A tyrosine on a surface loop is the most distinctive residue of the site studied here: a broad aromatic ring with a polar hydroxyl, beside backbone that can also hydrogen-bond. The target is a bacterial DUF503 domain-containing protein, possibly one domain of a longer chain, and the binder is a nanobody. All structures and all effects on binding described here are computed predictions; none has been measured.

Target sequence: MIIGVLTLDFFLAYSHSLKEKRRFINSFIGRIQHRFNVSVSEVDFQDSWQRARIAVALVNSEGSMVRQVMDKILAEANDYPEAVLSGHKLDLY

Starting nanobody: QVQLQESGGGLVQAGGSLRLSCAASGSTISKNIMTWYRQAPGKQREWVATMLPDGRTEYASSVEGRFTLSRDNAKNTVYLQMNSLKPEDTAVYYCNLQTRSSKYWGQGTQVTVSS

Predicted complex (target, then binder):
């Protein structure tokens, strides 16, 4: 059993309120959940207009499958035009 | 049509300095997010530094204190001053301009730091 956790850090330079940030968060999370069988949530910076940390979790019997899915999710995050992807980290357990 | 042209890359010894330039046309740099990324062979693209429209700057921890962003709005150009260069800074450096709806990329400039 392999548990993967992908952590994504974003700057949201166009966000001017927590409400605008929530739109980004809901849009990104909804897109990922719609395309991938993963758990995804904001896990830090809840009080910041311009920062977000989003975690994605996946369990599988094979670590290569976890990496493949997480690489696709990372590509989605990199191409999202409303945010700057400022960091990412994949942990396997 | 937005276009970005990076320049200033090259070969430099460890401890040396380089200044990269990103000249933009078709969009105003002071109204958009300007970011430098880098990509070493066999690695994922890595965020380096971002300048927000209001002039605020943010840096990756691996380069903070060594790299400095600046801009010249009259020339519509962003600069990355890279000091105290290390071999691990070797990469193709890409300039990026983000609007609310789109990202635009330059072709990249190679930076090679020899030990």
């Amino acid at each position: 059993m392999i548990i993967g956790v992908l952590t994504l850090d974003f700057f949201l330079a166009y966000s001017h309120s927590l409400k605008e940030k929530r739109r980004f968060i809901n849009s990104f999370i909804g897109r990922i959940q719609h395309r991938f069988n993963v758990s995804v949530s904001e896990v830090d910076f809840q009080d910041s207009w311009q920062r977000a940390r989003i975690a994605v979790a996946l369990v599988n019997s094979e670590g290569s499958m976890v990496r493949q899915v997480m690489d696709k999710i990372l590509a989605e995050a990199n191409d999202y035009p409303e945010a700057v992807l400022s960091g990412h980290k994949l942990d396997l357990y | 049509q937005v276009q970005l042209q990076e320049s200033g890359g090259g070969l430099v010894q460890a401890g040396g300095s380089l200044r990269l330039s990103c000249a933009a046309s078709g969009s105003t740099i002071s109204k958009n997010i300007m970011t430098w990324y880098r990509q070493a062979p066999g690695k994922q693209r890595e965020w380096v530094a971002t300048m927000l429209p209001d002039g605020r700057t943010e840096y990756a921890s691996s380069v903070e204190g060594r790299f400095t962003l600046s801009r010249d709005n009259a020339k519509n150009t962003v600069y990355l001053q890279m000091n105290s260069l290390k071999p691990e800074d070797t990469a193709v450096y890409y300039c990026n301009l983000q609007t609310r709806s789109s990202k635009y990329w330059g072709q990249g400039t190679q930076v090679t730091v020899s030990s």

Numbering runs sequentially along each chain. The tyrosine is Y14 of the target. Around it lie the loop residues A13, Y80, P81 and E82, the strand residues F11, A83, V84 and S86, and the helix residues N78 and D79. The site thus mixes greasy side chains with polar groups and exposed backbone. In each round, a mutated nanobody is compared with the current lead, which at first is the starting design.

Round 1 makes two mutations together: T50→V in CDR2 and R100→M in CDR3. Both replace a polar side chain with a nonpolar one. How does the pair compare with the current lead?

Result: The pair ranks worse, and the lead stays as it is. In the lead, the binder's R100 lies against the target's Y14 and its side chain hydrogen-bonds to the Y14 backbone, while T50 only grazes V84. The model finds no dependable placement for the double mutant, so its new contacts cannot be read. Methionine can't replace arginine's charge or hydrogen bonds, which may matter here, but the two mutations are not separated.

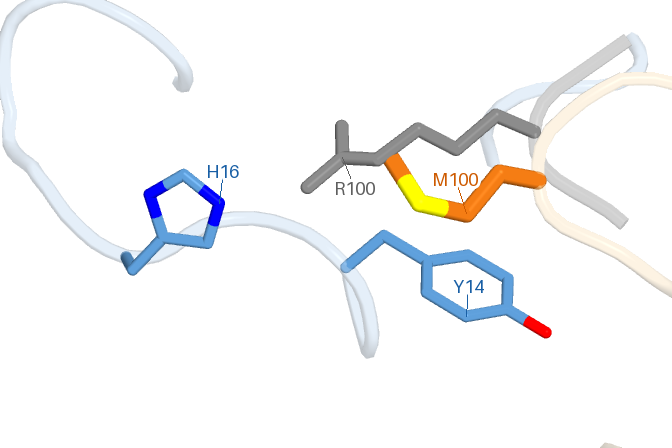
Close-up of R100→M near target residues Y14 and H16, with the old side chain in gray, the new one in orange and the target's residues in blue. Here and below, any dashes link polar atoms that lie close in one sampled model; the description keeps to bonds found in a majority of the models.

Round 2 changes one CDR3 residue, K103→I, giving up a long, positively charged chain for a branched, nonpolar one. Is this expected to help or hurt?

Result: K103→I is expected to help, and it becomes the current lead. The lysine side chain hydrogen-bonds to the backbone of the target's N78 and A83 and rests on P81. Isoleucine gives up those hydrogen bonds but sits against D79 and P81, and the binder's W47 gains contact with V84. A plausible reason is that a nonpolar side chain suits the greasy surface of P81.

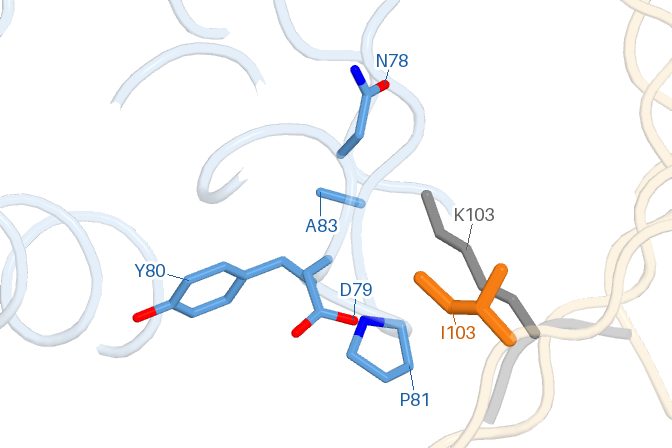
Close-up of K103→I with target residues N78, D79, Y80, P81 and A83.

Round 3 returns to position 100 in CDR3 with R100→W, a large aromatic in place of a charged chain. Does it outperform the lead?

Result: It underperforms in silico by a wide margin and is dropped. In this lead, R100 lies against the target's Y14. Tryptophan could in principle stack on a tyrosine, yet the model reaches no trustworthy pose, so no replacement contact can be claimed. The loss of arginine's positive charge, or the added bulk, may be to blame.

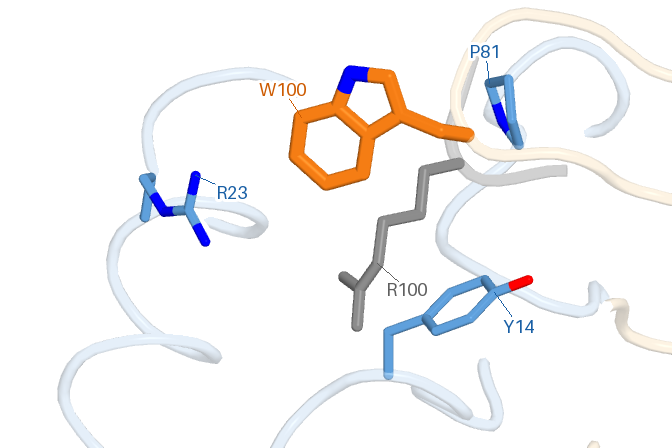
Close-up of R100→W, laid onto the earlier design's pose, with target residues Y14, R23 and P81.

Round 4 tests Q98→W, also in CDR3, swapping a polar amide for a bulky aromatic ring. What happens to computed binding?

Result: Computed binding goes down sharply, and the lead is kept. Q98 is a hydrogen-bonding hub: its own backbone bonds to the target's Y14, and its side chain bonds to the backbone of P81 and A83. With tryptophan, the predicted placement is no longer reliable. The likely reason is that tryptophan lacks the amide that serves these backbone groups, and is much larger.

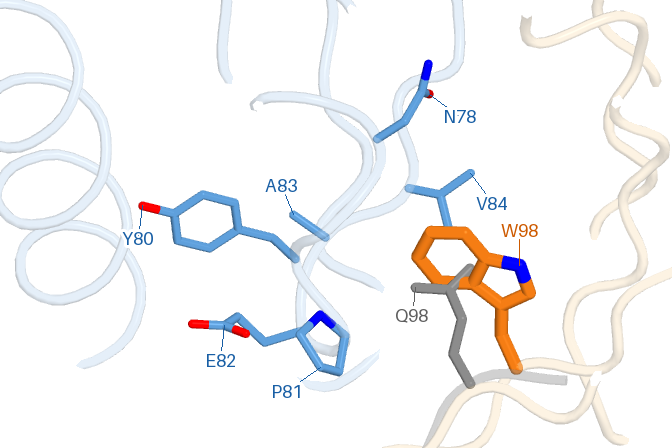
Close-up of Q98→W with target residues N78, Y80, P81, E82, A83 and V84.

Round 5 makes two neighboring mutations in CDR1, N32→W and I33→T. One adds a large aromatic; the other exchanges a greasy side chain for a smaller one with a hydroxyl. Does the pair rank better or worse?

Result: Together they rank better and become the current lead. N32 hardly reaches the target's Y14, whereas W32 lies firmly against it. I33 touches A13, Y14 and V84; T33 keeps A13 and hydrogen-bonds to Y14 through both its backbone and its side chain. R100 also regains its hydrogen bond to the Y14 backbone. An aromatic beside a polar residue plausibly suits a tyrosine, which is both, but the credit can't be divided between the two.

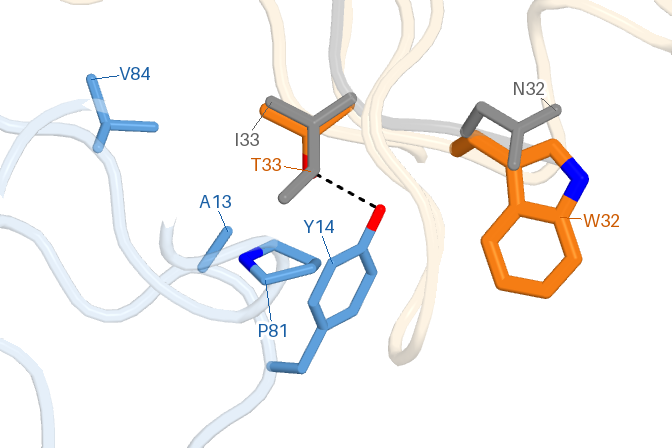
Close-up of N32→W and I33→T with target residues A13, Y14, P81 and V84.

Round 6 applies Q98→N, which keeps the amide but shortens the side chain. Is the shorter version as good?

Result: No, it ranks worse, and Q98 stays. The glutamine side chain now bonds to the backbone of the target's Y80, P81 and A83. Asparagine holds on to P81 and A83 and touches the P81 side chain, but loses Y80. The backbone bond to Y14 survives. Elsewhere, contact with F11 passes from L52 to W47. The shorter reach probably accounts for at least part of the predicted loss.

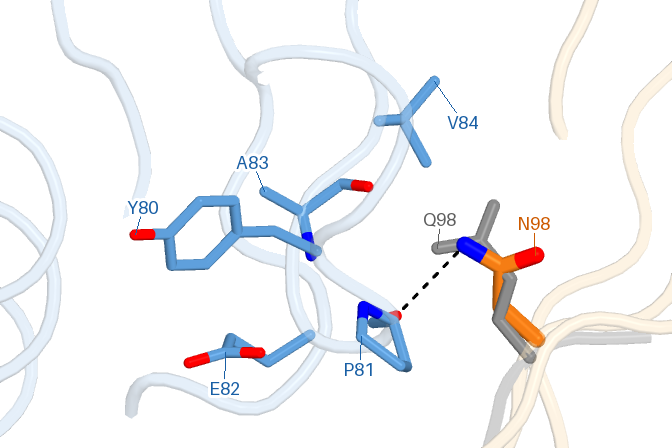
Close-up of Q98→N with target residues Y80, P81, E82, A83 and V84.

Round 7 puts a different aromatic at position 100: R100→Y. Can a tyrosine do the arginine's work?

Result: Not according to the model; the mutation ranks worse and is set aside. Y100 still lies against the target's Y14, but the arginine's hydrogen bond to the Y14 backbone is gone. Ring contact alone therefore seems insufficient, perhaps because tyrosine carries no positive charge and offers fewer hydrogen bonds.

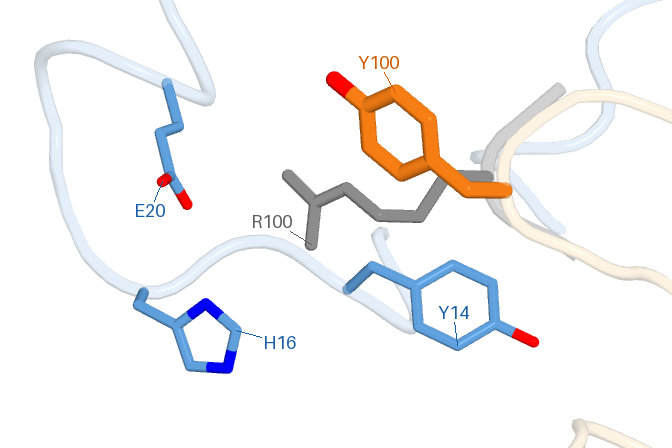
Close-up of R100→Y with target residues Y14, H16 and E20.

Round 8 makes a small change in CDR3, S101→T, which adds one methyl group and keeps the hydroxyl. Does computed binding move?

Result: It stays about level, and the lead is unchanged. Both serine and threonine only brush the target's P81. A small change at the edge of the contact would be expected to matter little.

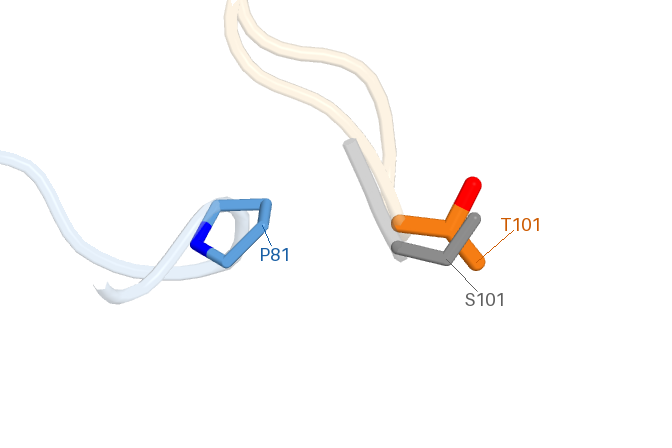
Close-up of S101→T with target residue P81.

Round 9 reverses a charge in CDR2 with R56→E. Is that expected to help or hurt?

Result: It is expected to hurt badly, so the arginine remains. R56 hydrogen-bonds to the target's Q50 through its side chain. With glutamate, the model has no dependable pose to offer, and the fate of that bond is unknown. Losing the positive charge may be the problem, though a single bond to an uncharged glutamine doesn't obviously explain so large a drop.

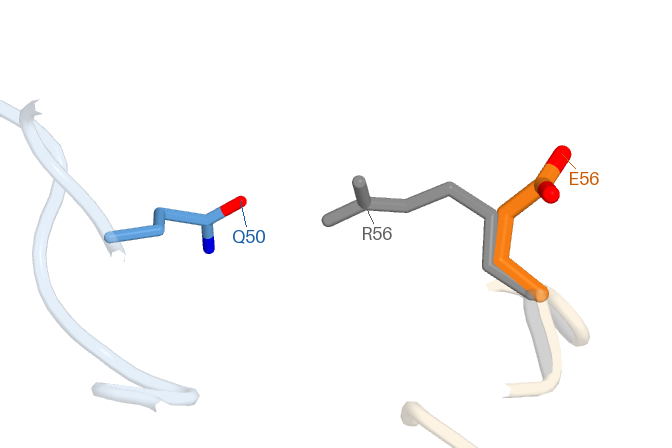
Close-up of R56→E, laid onto the earlier design's pose, with target residue Q50.

Round 10 makes the CDR2 mutation L52→F, trading one nonpolar side chain for a larger, aromatic one. How does it fare?

Result: A predicted gain, and F52 is carried forward in the current lead. Leucine and phenylalanine touch the same two target residues, F11 and A13. W47 now also contacts F11, while R56 loses its hydrogen bond to Q50. The larger aromatic surface probably suits the phenylalanine F11 and outweighs that lost bond.

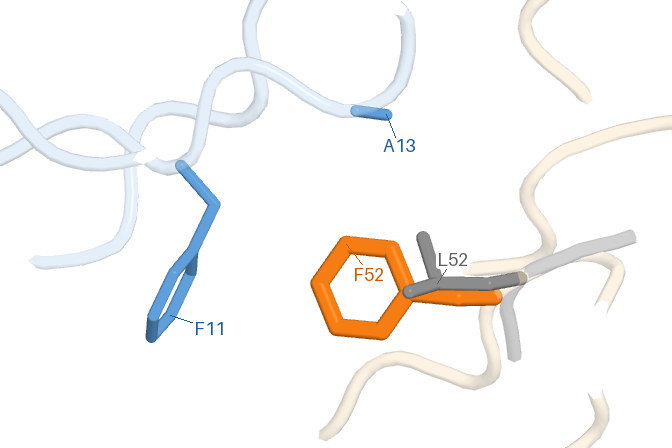
Close-up of L52→F with target residues F11 and A13.

Round 11 revisits position 56 with R56→V, removing the charge without reversing it. In this lead, does the arginine still matter?

Result: The prediction says it does: valine ranks far worse and is rejected. Yet R56 now merely grazes the target's Q50, and no reliable pose emerges for the mutant. The contacts do not explain the size of the loss. Valine, like glutamate before it, lacks arginine's positive charge, which may be the common thread.

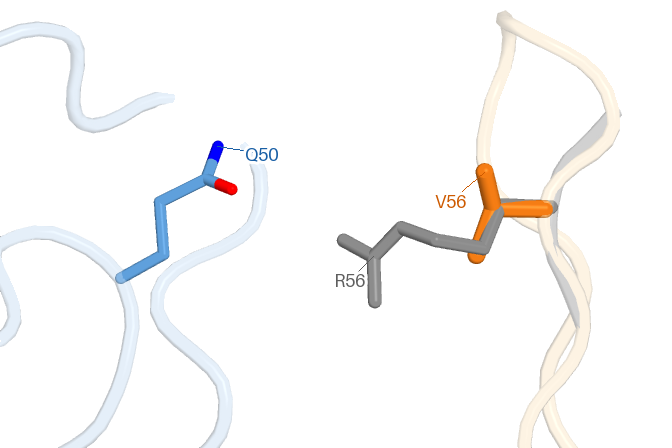
Close-up of R56→V, laid onto the earlier design's pose, with target residue Q50.

Round 12 mutates another CDR2 residue, E58→L, from negatively charged to nonpolar. Would a greasier side chain be an improvement?

Result: Far from it; the mutant underperforms strongly in silico, and E58 stays. Both glutamate and leucine lie against the target's F11, so the local contact survives. The whole pose shifts, however, and Q98 loses its bond to the Y80 backbone. Loss of the negative charge may contribute, but the contacts give only a partial explanation.

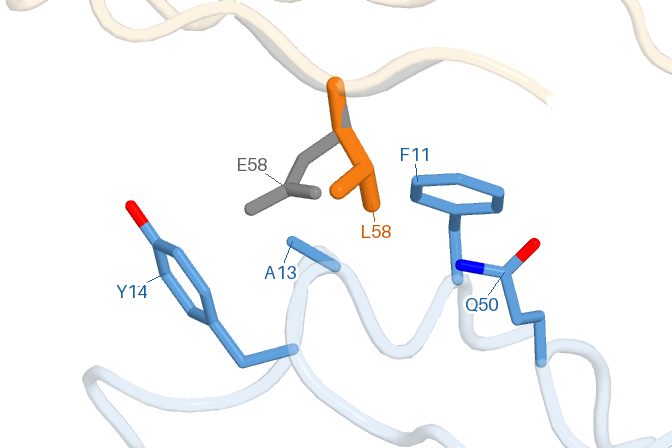
Close-up of E58→L, with the old binder laid onto the new pose, and target residues F11, A13, Y14 and Q50.

Round 13 pairs W32→Y in CDR1 with I103→R in CDR3. One swaps aromatics; the other restores a positive charge at position 103. Does the pair beat the lead?

Result: It ranks worse, so W32 and I103 remain. Y32 scarcely meets the target's Y14, where W32 had broad contact. R103 bonds to the N78 backbone but gives up D79 and P81. R56 regains its bond to Q50, while framework residues Y37 and Q44 lose bonds to the L85 backbone and D71, and Q44 also leaves H88. The smaller ring and the lost nonpolar contact are both plausible causes, and this round cannot separate them.

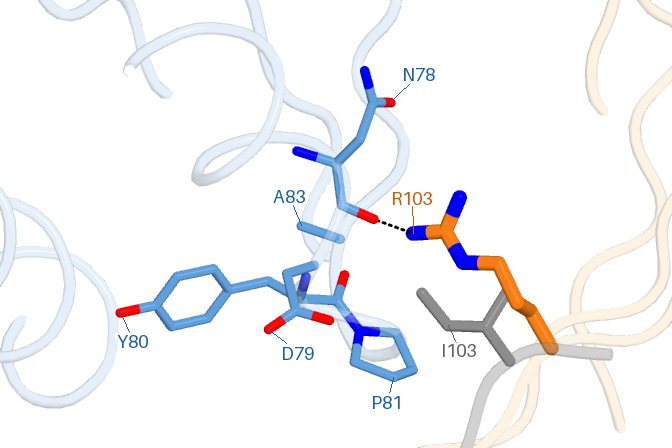
Close-up of I103→R with target residues N78, D79, Y80, P81 and A83.

Round 14 combines S102→K and I103→F, both in CDR3: a new positive charge next to a larger nonpolar ring. What is the net effect?

Result: Practically none; the pair ranks about the same, and the lead is kept. K102, like S102, only skims the target's P81. F103 keeps D79 and P81 and adds Y80. The framework losses at Y37 and Q44, and the regained R56 bond, match those of round 13, so they need not be costly by themselves. Phenylalanine appears tolerated at 103, though a hidden offset from K102 is possible.

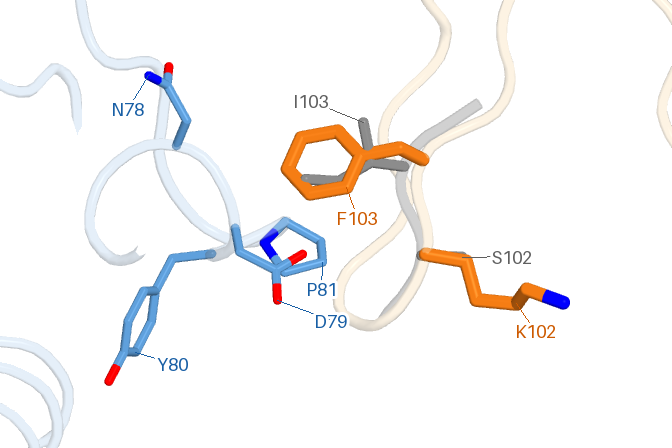
Close-up of S102→K and I103→F with target residues N78, D79, Y80 and P81.

Round 15 joins Q98→V and S102→Y in CDR3. The first removes an amide, and the second adds an aromatic ring. Is the exchange favorable?

Result: Computed binding goes down heavily, and neither mutation is kept. Q98 had been bonding to the target's Y14 with its backbone and to the backbone of Y80, P81 and A83 with its side chain; S102 was only grazing P81. The mutant has no placement worth trusting. Valine cannot make the side-chain hydrogen bonds, a likely cause, although Y102 may share the blame.

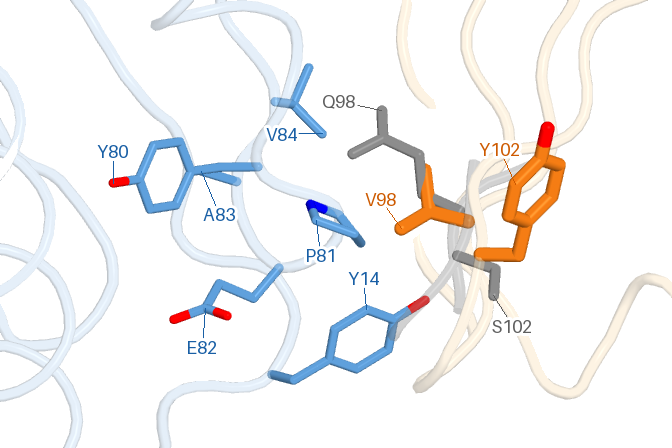
Close-up of Q98→V and S102→Y, laid onto the earlier design's pose, with target residues Y14, Y80, P81, E82, A83 and V84.

Round 16 enlarges two threonines at once: T35→W in CDR1 and T99→Y in CDR3. Can the interface make use of the extra aromatic surface?

Result: Seemingly not, as the pair ranks far worse and is discarded. T35 lightly touches the target's V84, and T99 lightly touches Y14, P81 and E82. Once both are enlarged, the model cannot settle on a pose. Excess bulk is the natural suspicion, but which residue does the harm remains open.

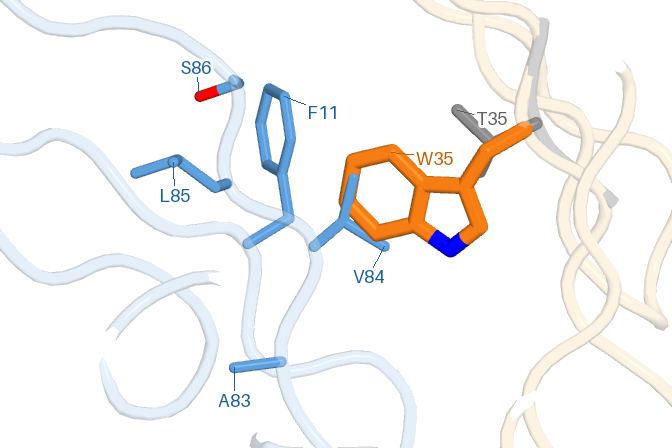
Close-up of T35→W, laid onto the earlier design's pose, with target residues F11, A83, V84, L85 and S86.

Round 17 tries T99→W by itself, placing a large aromatic in the middle of CDR3. Does it outperform the lead?

Result: It falls far behind in the predictions, and T99 stays. W99 does gain contact with the target's Y14, as do T33 and P53, and the backbone of K31 bonds to it. But W32 and R100 both lose their contact with that same ring. The bulky newcomer probably displaces partners that suit Y14 better.

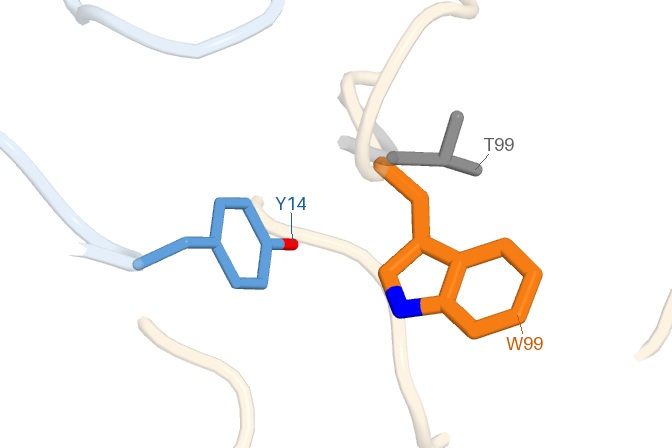
Close-up of T99→W with target residue Y14.

The best design overall is therefore the lead set in round 10, which carries N32→W, I33→T, L52→F and K103→I. It is predicted to bind far better than the starting nanobody, with a confidently modelled interface.

Final nanobody: QVQLQESGGGLVQAGGSLRLSCAASGSTISKWTMTWYRQAPGKQREWVATMFPDGRTEYASSVEGRFTLSRDNAKNTVYLQMNSLKPEDTAVYYCNLQTRSSIYWGQGTQVTVSS

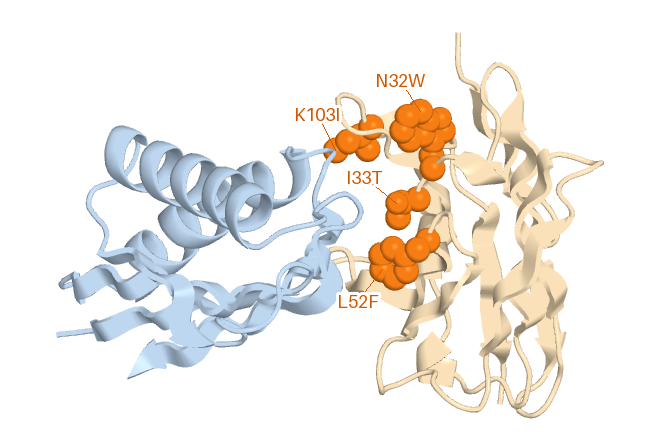
The whole final complex, with the target in pale blue, the binder in pale orange and the side chains that differ from the start as orange spheres.

What does this target want from a binder? The predictions favor covering Y14 from several sides: a tryptophan at 32 and a threonine at 33, which were gained together, plus an arginine at 100, where tryptophan and tyrosine each rank worse alone. Position 98 wants a glutamine, whose side chain serves the backbone of Y80, P81 and A83; even asparagine falls short. Position 52 favors a large nonpolar side chain against F11 and A13, with phenylalanine ahead of leucine. Position 103 favors a nonpolar side chain near P81: isoleucine beats lysine, and phenylalanine looks tolerable, though it was tested only with a second mutation. R56 and E58 are best left alone, even though their contacts do not fully show why.

The main thing to avoid is adding aromatic bulk wherever the target has a ring. Tryptophan accompanies a gain at 32 but is predicted to be very costly at 98, 99 and 100. Nor does the count of hydrogen bonds settle the matter, since K103→I and L52→F both lose some and still rank better. What the predictions reward is a side chain that suits its own spot without pushing its neighbors off theirs.